# Helical contacts between a minibinder and an ABM domain

Target, an ABM domain-containing protein from leotiomyceta: MLTTHPDTDMRAKPDQESISKLSAKLQEASAVYSKDKETLSWHVMQSVHDPQDFCIVERYLNEGSQTYHLNNPYWKTFDPYVIPLLEKEMDLRRFEELEEKKE

Starting binder, 76 residues: GNSEEEEDEYLDMVSEISKLAKMYIYGGNKNAKKIKELGFSKYVKRVRAAYEKGDLEEARRIYEEAIRKIKEVAAQ

Modelled complex:
Amino acid sequence: MLTTHPDTDMRAKPDQESISKLSAKLQEASAVYSKDKETLSWHVMQSVHDPQDFCIVERYLNEGSQTYHLNNPYWKTFDPYVIPLLEKEMDLRRFEELEEKKE
Amino acid sequence: GNSEEEEDEYLDMVSEISKLAKMYIYGGNKNAKKIKELGFSKYVKRVRAAYEKGDLEEARRIYEEAIRKIKEVAAQ
């Protein structure tokens, strides 16, 4: 079964306060969102090369499963908090997982 | 000083702007690229700025404009 795999890239403003706040907020969000119905994972990562760059990788059971995440009331505080910390618009991409072939 | 009810309305407005844009973009709307180009974060920042000045009516006007524009572009 192919799962929907959103990828959100965020770039914090260059000051240490923005970077630290984004990191902390993403970790809080991961703990909240990873428990959403039909959410397989909600991982957050920071680039090892550029501390301003963060990536969120989400995996859902089915195509429609992301709806539970988007309806989590935590949304009400997440985007209002993170958007002012960003140097540029979030990069929102959507993927489907390719099947692993084991032979 | 804004009341708890005003803060709640403000958070609803900001989250709805971003949620609507993300729903179209993640849902694969044919105009997703144009919706990204609108810059929903710019609308969010404008709503926030109006709210922080205590001008909730201006915040509502910006919110309504954002929702209308996102839907209009999505429907093109």

The binder initially meets the target with two helices. Its first helix runs across the target's helical residues Lys76, Asp79, Pro80, Trp75 and Leu70, reaching strand residues Pro6, Leu92 and Arg94. Its second lies against the target's Ile83, Pro84, Glu89 and Leu92.

All structures and binding outcomes here are computed, not measured. Each candidate makes one or more swaps in the binder and is compared with the running best, initially the starting design.

## 1. K22L

Under K22L, interaction with the target is predicted to be strongly disfavoured. The binder's Lys22, on the first helix, lies against target Trp75 and Leu92 and forms a salt bridge with Asp79. Leucine offers neither that reach nor that charge, a plausible cause, although the candidate yields no reliable pose to inspect.

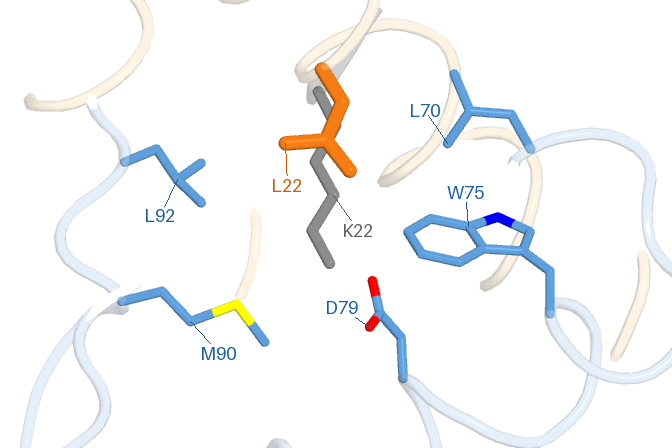
K22L beside target Trp75, Asp79 and Leu92, with the old side chain gray, the new one orange and target residues blue. Throughout, dashed lines are the polar contacts of just the one model drawn; only those that persist from model to model count as bonds in the text.

## 2. L11Q + D12A + Y26F

These swaps leave predicted affinity about unchanged. On the first helix, Gln11 only grazes target Lys76 and Pro80, and binder positions 8 and 12 lose their salt bridges to Lys76. Phe26 gives up a hydrogen bond to target Thr8 but adds packing on Arg93. The binder's Gly27 and Lys36 gain bonds to target Arg94 and Asp91, respectively, so losses and gains may cancel.

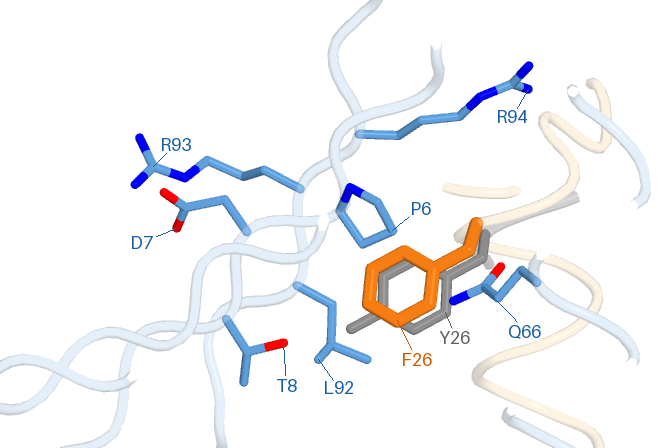
Y26F among target Pro6, Thr8, Gln66, Leu92 and Arg93.

## 3. S18G

The S18G candidate is expected to bind on par with the running best. Ser18, midway along the first helix, hydrogen-bonds to target Asp79, which glycine scarcely reaches. That bond appears dispensable, though a new salt bridge from binder Lys36 to target Asp91 may compensate.

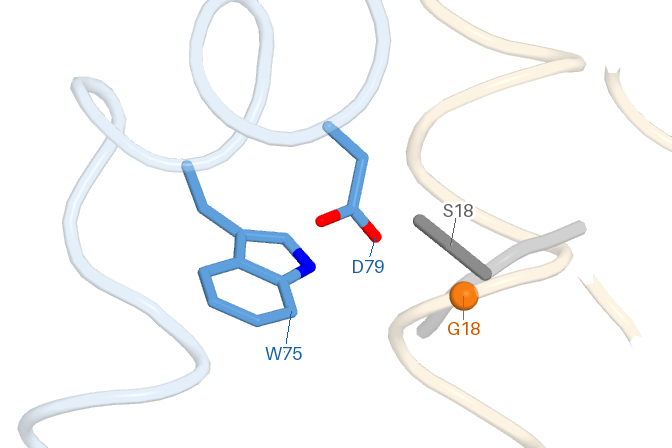
S18G near target Trp75 and Asp79.

## 4. F40L

Under F40L, the modelled interaction is essentially unaffected. This second-helix position keeps its backbone hydrogen bond to target Glu89 but no longer packs on Leu92, and binder Lys45 leaves target Ile83. A smaller hydrophobic side chain evidently suffices here.

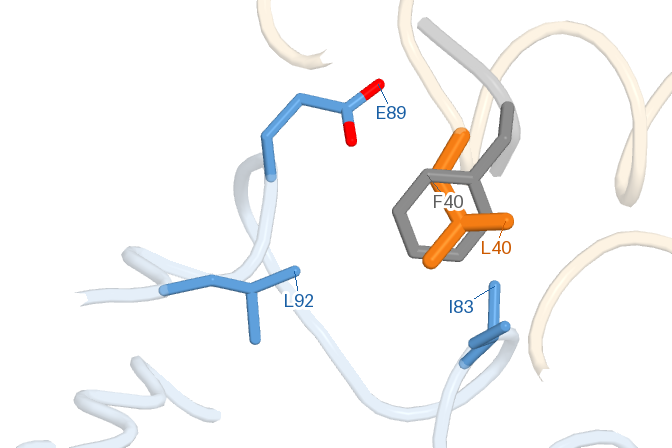
F40L beside target Ile83, Glu89 and Leu92.

## 5. Y26N

Y26N keeps computed affinity about level. Asparagine retains the packing on target Pro6 and Gln66 and the backbone hydrogen bond to Arg94, while losing Thr8 and Leu92. New contacts from binder Lys36 to target Asp91, and from binder Phe40 to target Met90, may offset the missing ring.

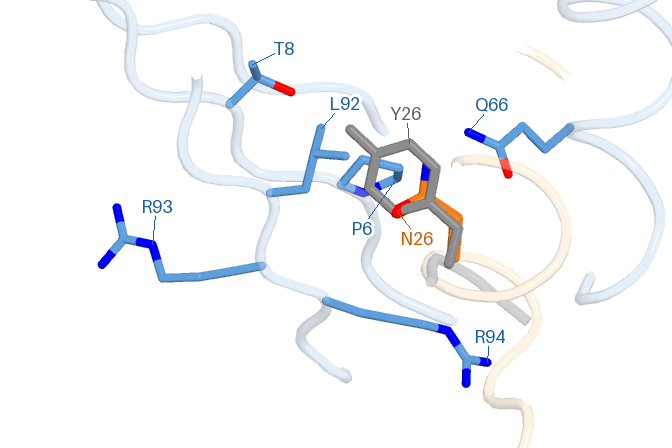
Y26N near target Pro6, Gln66, Leu92 and Arg94.

## 6. S18Q + Y26D

This candidate is predicted to bind far more weakly than the running best, and it finds no dependable pose. Glutamine lengthens the side chain facing target Asp79, while aspartate puts a charge where tyrosine covers target Pro6 and Leu92. Either could be costly, and the pair cannot be separated.

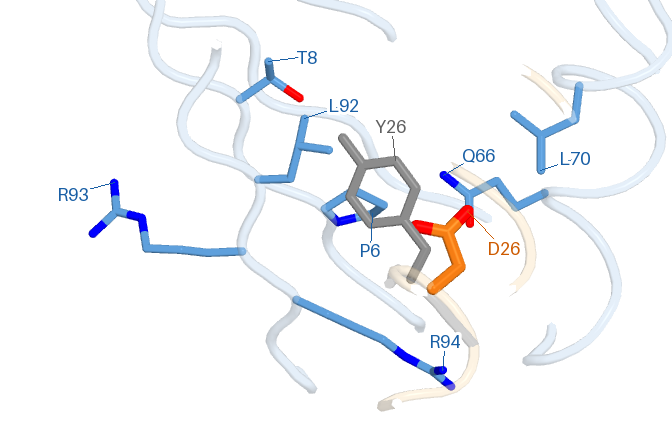
Y26D, laid onto the earlier design's pose, near target Pro6, Gln66, Leu92 and Arg94.

## 7. F40R

Under F40R, interaction is predicted to be disfavoured, with no trustworthy arrangement of the complex. Arginine replaces a ring that rests on target Leu92. Since leucine is tolerated, the likely difficulty is a long, charged group on a nonpolar patch.

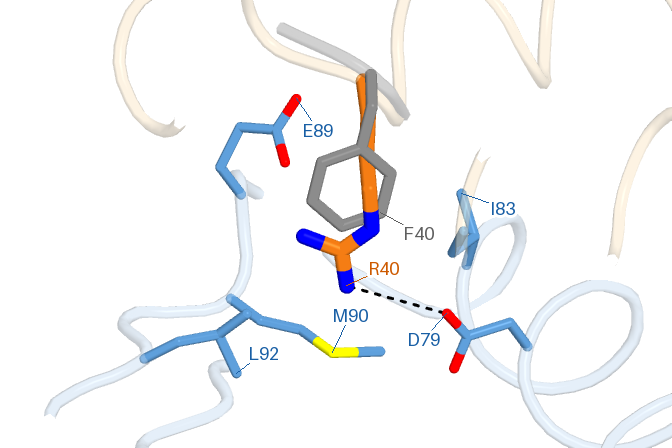
F40R near target Ile83, Glu89, Met90 and Leu92.

## 8. S18K

S18K sharply lowers predicted affinity. Lysine might seem a natural partner for target Asp79, but the binder's Lys22 already pairs with that carboxylate from one helical turn away. A second long cation may compete with it, though without a credible pose this remains conjecture.

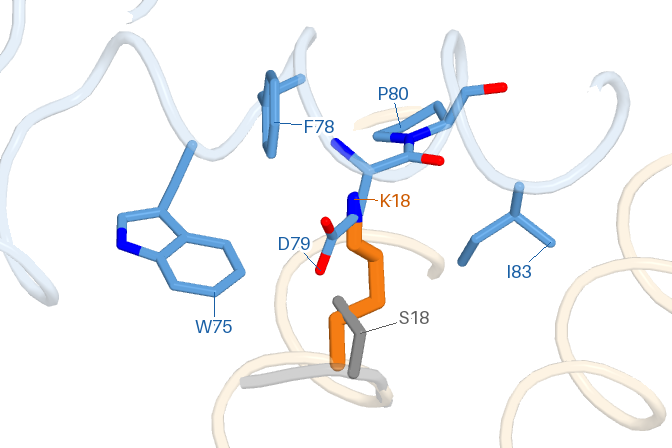
S18K, laid onto the earlier design's pose, near target Trp75, Asp79 and Ile83.

## 9. D12L + I25R

The candidate is expected to bind more weakly than the running best, and its placement is uncertain. Leucine cannot make Asp12's salt bridge to target Lys76, and arginine replaces the isoleucine resting on target Leu92. Candidate 2 tolerates losing that bridge, which casts some suspicion on Arg25 without isolating it.

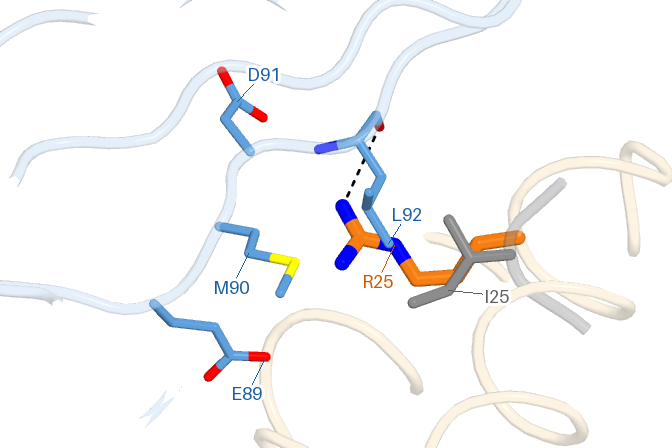
I25R beside target Glu89, Met90, Asp91 and Leu92.

## 10. D12E + Y26F

Under these swaps, interaction is predicted to be favoured, and both enter the running best. Glu12 keeps its charge but only brushes target Lys76. Phe26 again trades target Thr8 for Arg93, and binder Gly27 gains a backbone hydrogen bond to target Arg94. Closer engagement of the strand may help, but the same contacts accompany no net gain in candidate 2, so neither swap earns sole credit.

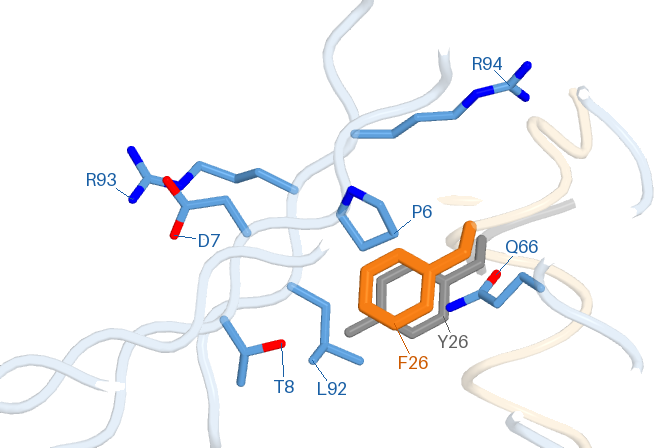
Y26F against target Pro6, Gln66, Leu92, Arg93 and Arg94.

## 11. L11T + F26Y + K42N

Together these swaps lower modelled affinity. The shorter Thr11 largely withdraws from target Lys76 and Pro80. Tyr26 recovers target Thr8 but loses Arg93, and binder Gly27's bond to target Arg94 disappears. On the second helix, Asn42 lacks the backbone hydrogen bond that Lys42 makes with target Glu89. Any of these losses could contribute.

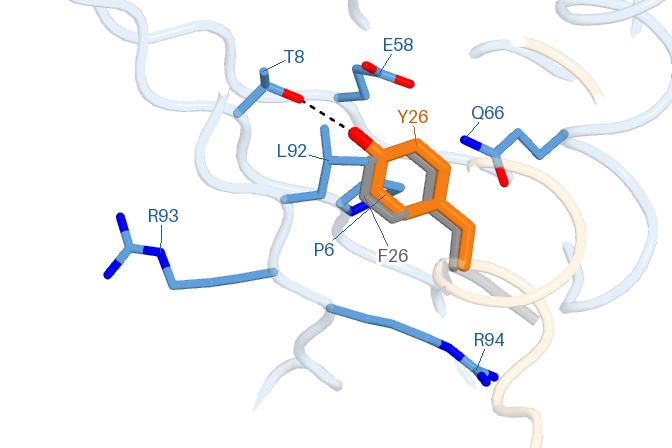
F26Y near target Pro6, Thr8, Leu92, Arg93 and Arg94.

## 12. K22M

The K22M candidate is predicted to bind more weakly than the running best. Methionine packs on target Trp75 and Leu92, and binder Ser41 gains contact with target Ile83, but the salt bridge to Asp79 is gone. As with leucine, a hydrophobic chain seems unable to replace lysine's charged tip in this pose.

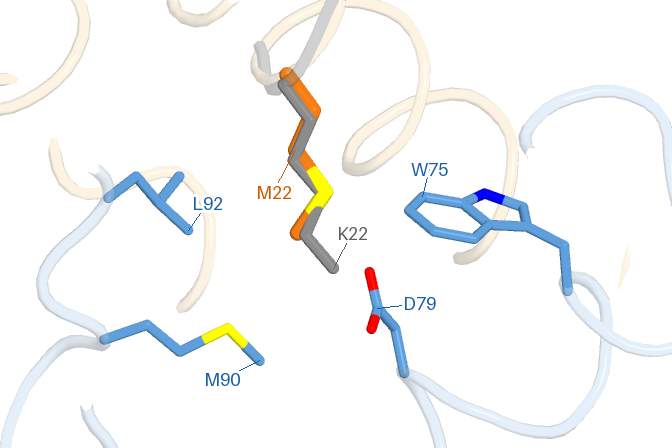
K22M among target Trp75, Asp79, Met90 and Leu92.

## 13. S18H

Under S18H, the computed interaction is favoured, and the swap is carried forward. Histidine leaves target Asp79 to pack on Ile83, and the whole binder shifts. Its Leu11 gains target Ile83 and Pro84, while its Val14 moves from Pro80 to Ile83. Binder Ile25 and Gly27 lose their holds on target Leu92 and Arg94. Better coverage of the nonpolar patch around Ile83 probably outweighs those losses.

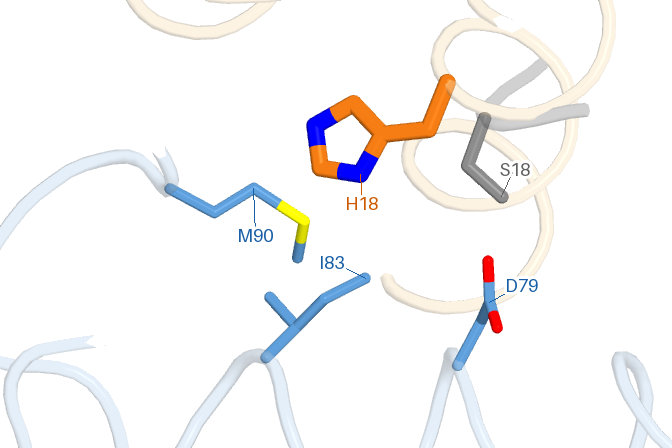
S18H near target Asp79, Ile83 and Met90.

## 14. H18N + M23I + I25Y

These swaps raise predicted affinity, and all three join the running best. Asn18 has little contact with target Ile83, and Ile23, like the methionine before it, only skims target Leu70. Where Ile25 hardly reaches the strand, Tyr25 lies along target Leu92, Arg93 and Arg94 and hydrogen-bonds to Leu92's backbone. Binder Lys36 also gains packing on Leu92, while binder Ser15 leaves target Trp75. Tyrosine is the likeliest contributor, though it is not tested alone.

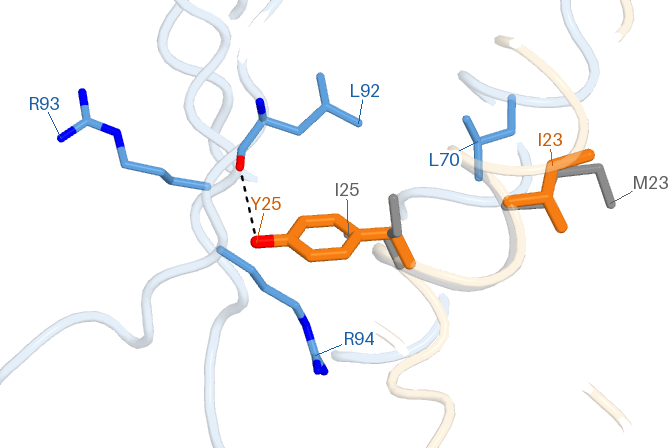
I25Y and M23I beside target Leu70, Leu92, Arg93 and Arg94.

## 15. K19S

The K19S candidate is expected to bind far more weakly than the running best. Lys19, on the first helix, lies against target Trp75 and hydrogen-bonds to the backbone of Leu70. Serine keeps the tryptophan contact but loses the bond, suggesting that a donor with lysine's reach matters greatly here.

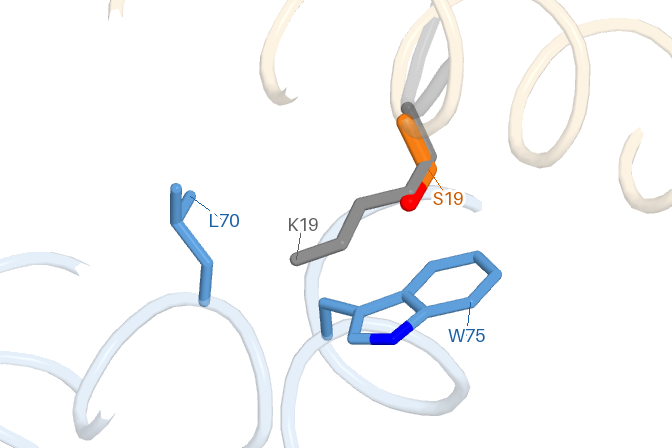
K19S beside target Leu70 and Trp75.

## 16. K22A + F26L

Under this pair, interaction is predicted to be strongly disfavoured. In the shifted pose, Lys22 packs on target Leu70 and Leu92, and alanine gives up nearly all of this. Leu26 keeps target Pro6, Gln66 and Leu92 but exchanges packing on Arg94 for a backbone hydrogen bond. Binder Tyr25 also loses its bond to target Leu92. The two smaller side chains may jointly loosen this end of the helix.

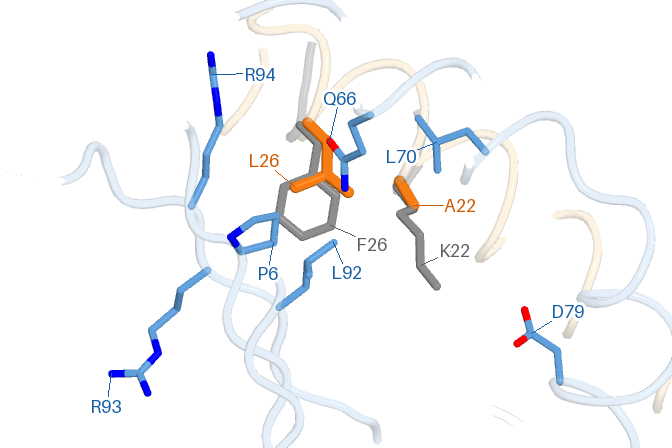
K22A and F26L near target Pro6, Gln66, Leu70, Leu92 and Arg94.

## 17. F40Y

F40Y raises predicted affinity and is retained. Tyrosine packs on target Met90 and Leu92 just as phenylalanine does, with no new hydrogen bond, while binder Glu16 loses contact with target Trp75. These contacts do not explain the gain.

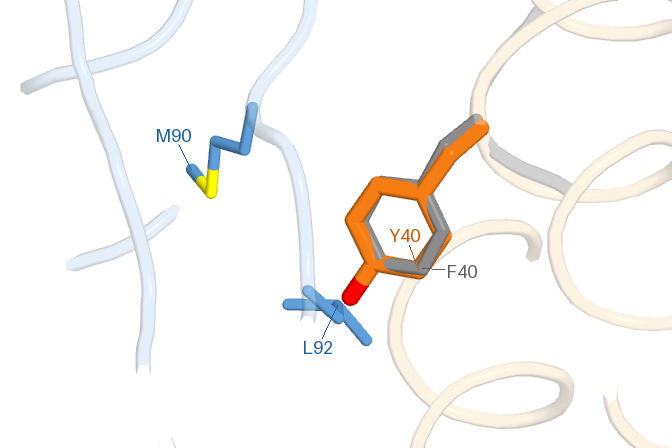
F40Y against target Met90 and Leu92.

## The resulting design

Candidate 17 is the overall best, carrying D12E + S18N + M23I + I25Y + Y26F + F40Y. Its interface is confidently modelled, and its predicted binding is far stronger than the starting design's.

Final binder: GNSEEEEDEYLEMVSEINKLAKIYYFGGNKNAKKIKELGYSKYVKRVRAAYEKGDLEEARRIYEEAIRKIKEVAAQ

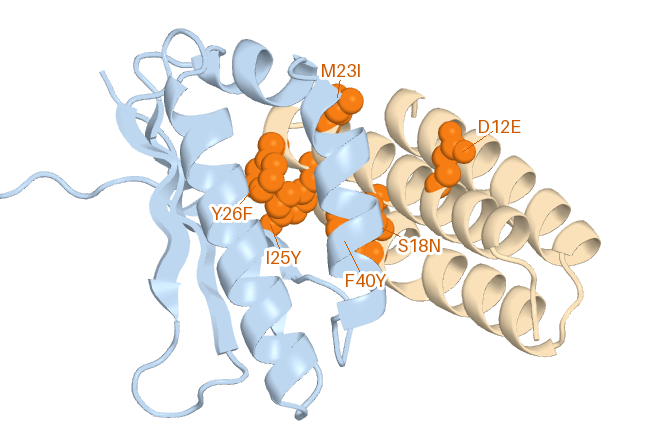
The final complex, with the target pale blue, the binder pale orange and side chains that differ from the start as orange spheres.

## What this target wants from a binder

The predictions favour aromatic cover over the target's strand around Leu92. Binder Tyr25 supplies packing and a hydrogen bond to its backbone, Phe26 spans target Pro6, Gln66, Leu92 and Arg94, and Tyr40 covers target Met90 and Leu92. At the other end of the site, the binder's nonpolar Leu11 and Val14 suit the patch formed by target Pro80, Ile83 and Pro84.

Long, basic side chains are favoured at particular places. Binder Lys19 reaches the backbone of target Leu70, and Lys22 lies across target Leu70 and Leu92; every candidate replacing either fares worse. Binder Lys36 and Arg48 pair with target Asp91 and Glu89, respectively, although neither is tested by a swap. Position 18 accepts small residues or histidine, and the initial salt bridges to target Lys76 appear dispensable.

The predictions argue against serine at binder position 19, hydrophobic replacements at 22, lysine at 18 and arginine at 40. Glutamine at 18, arginine at 25 and aspartate or leucine at 26 also warrant caution, although each appears only in combination with another swap.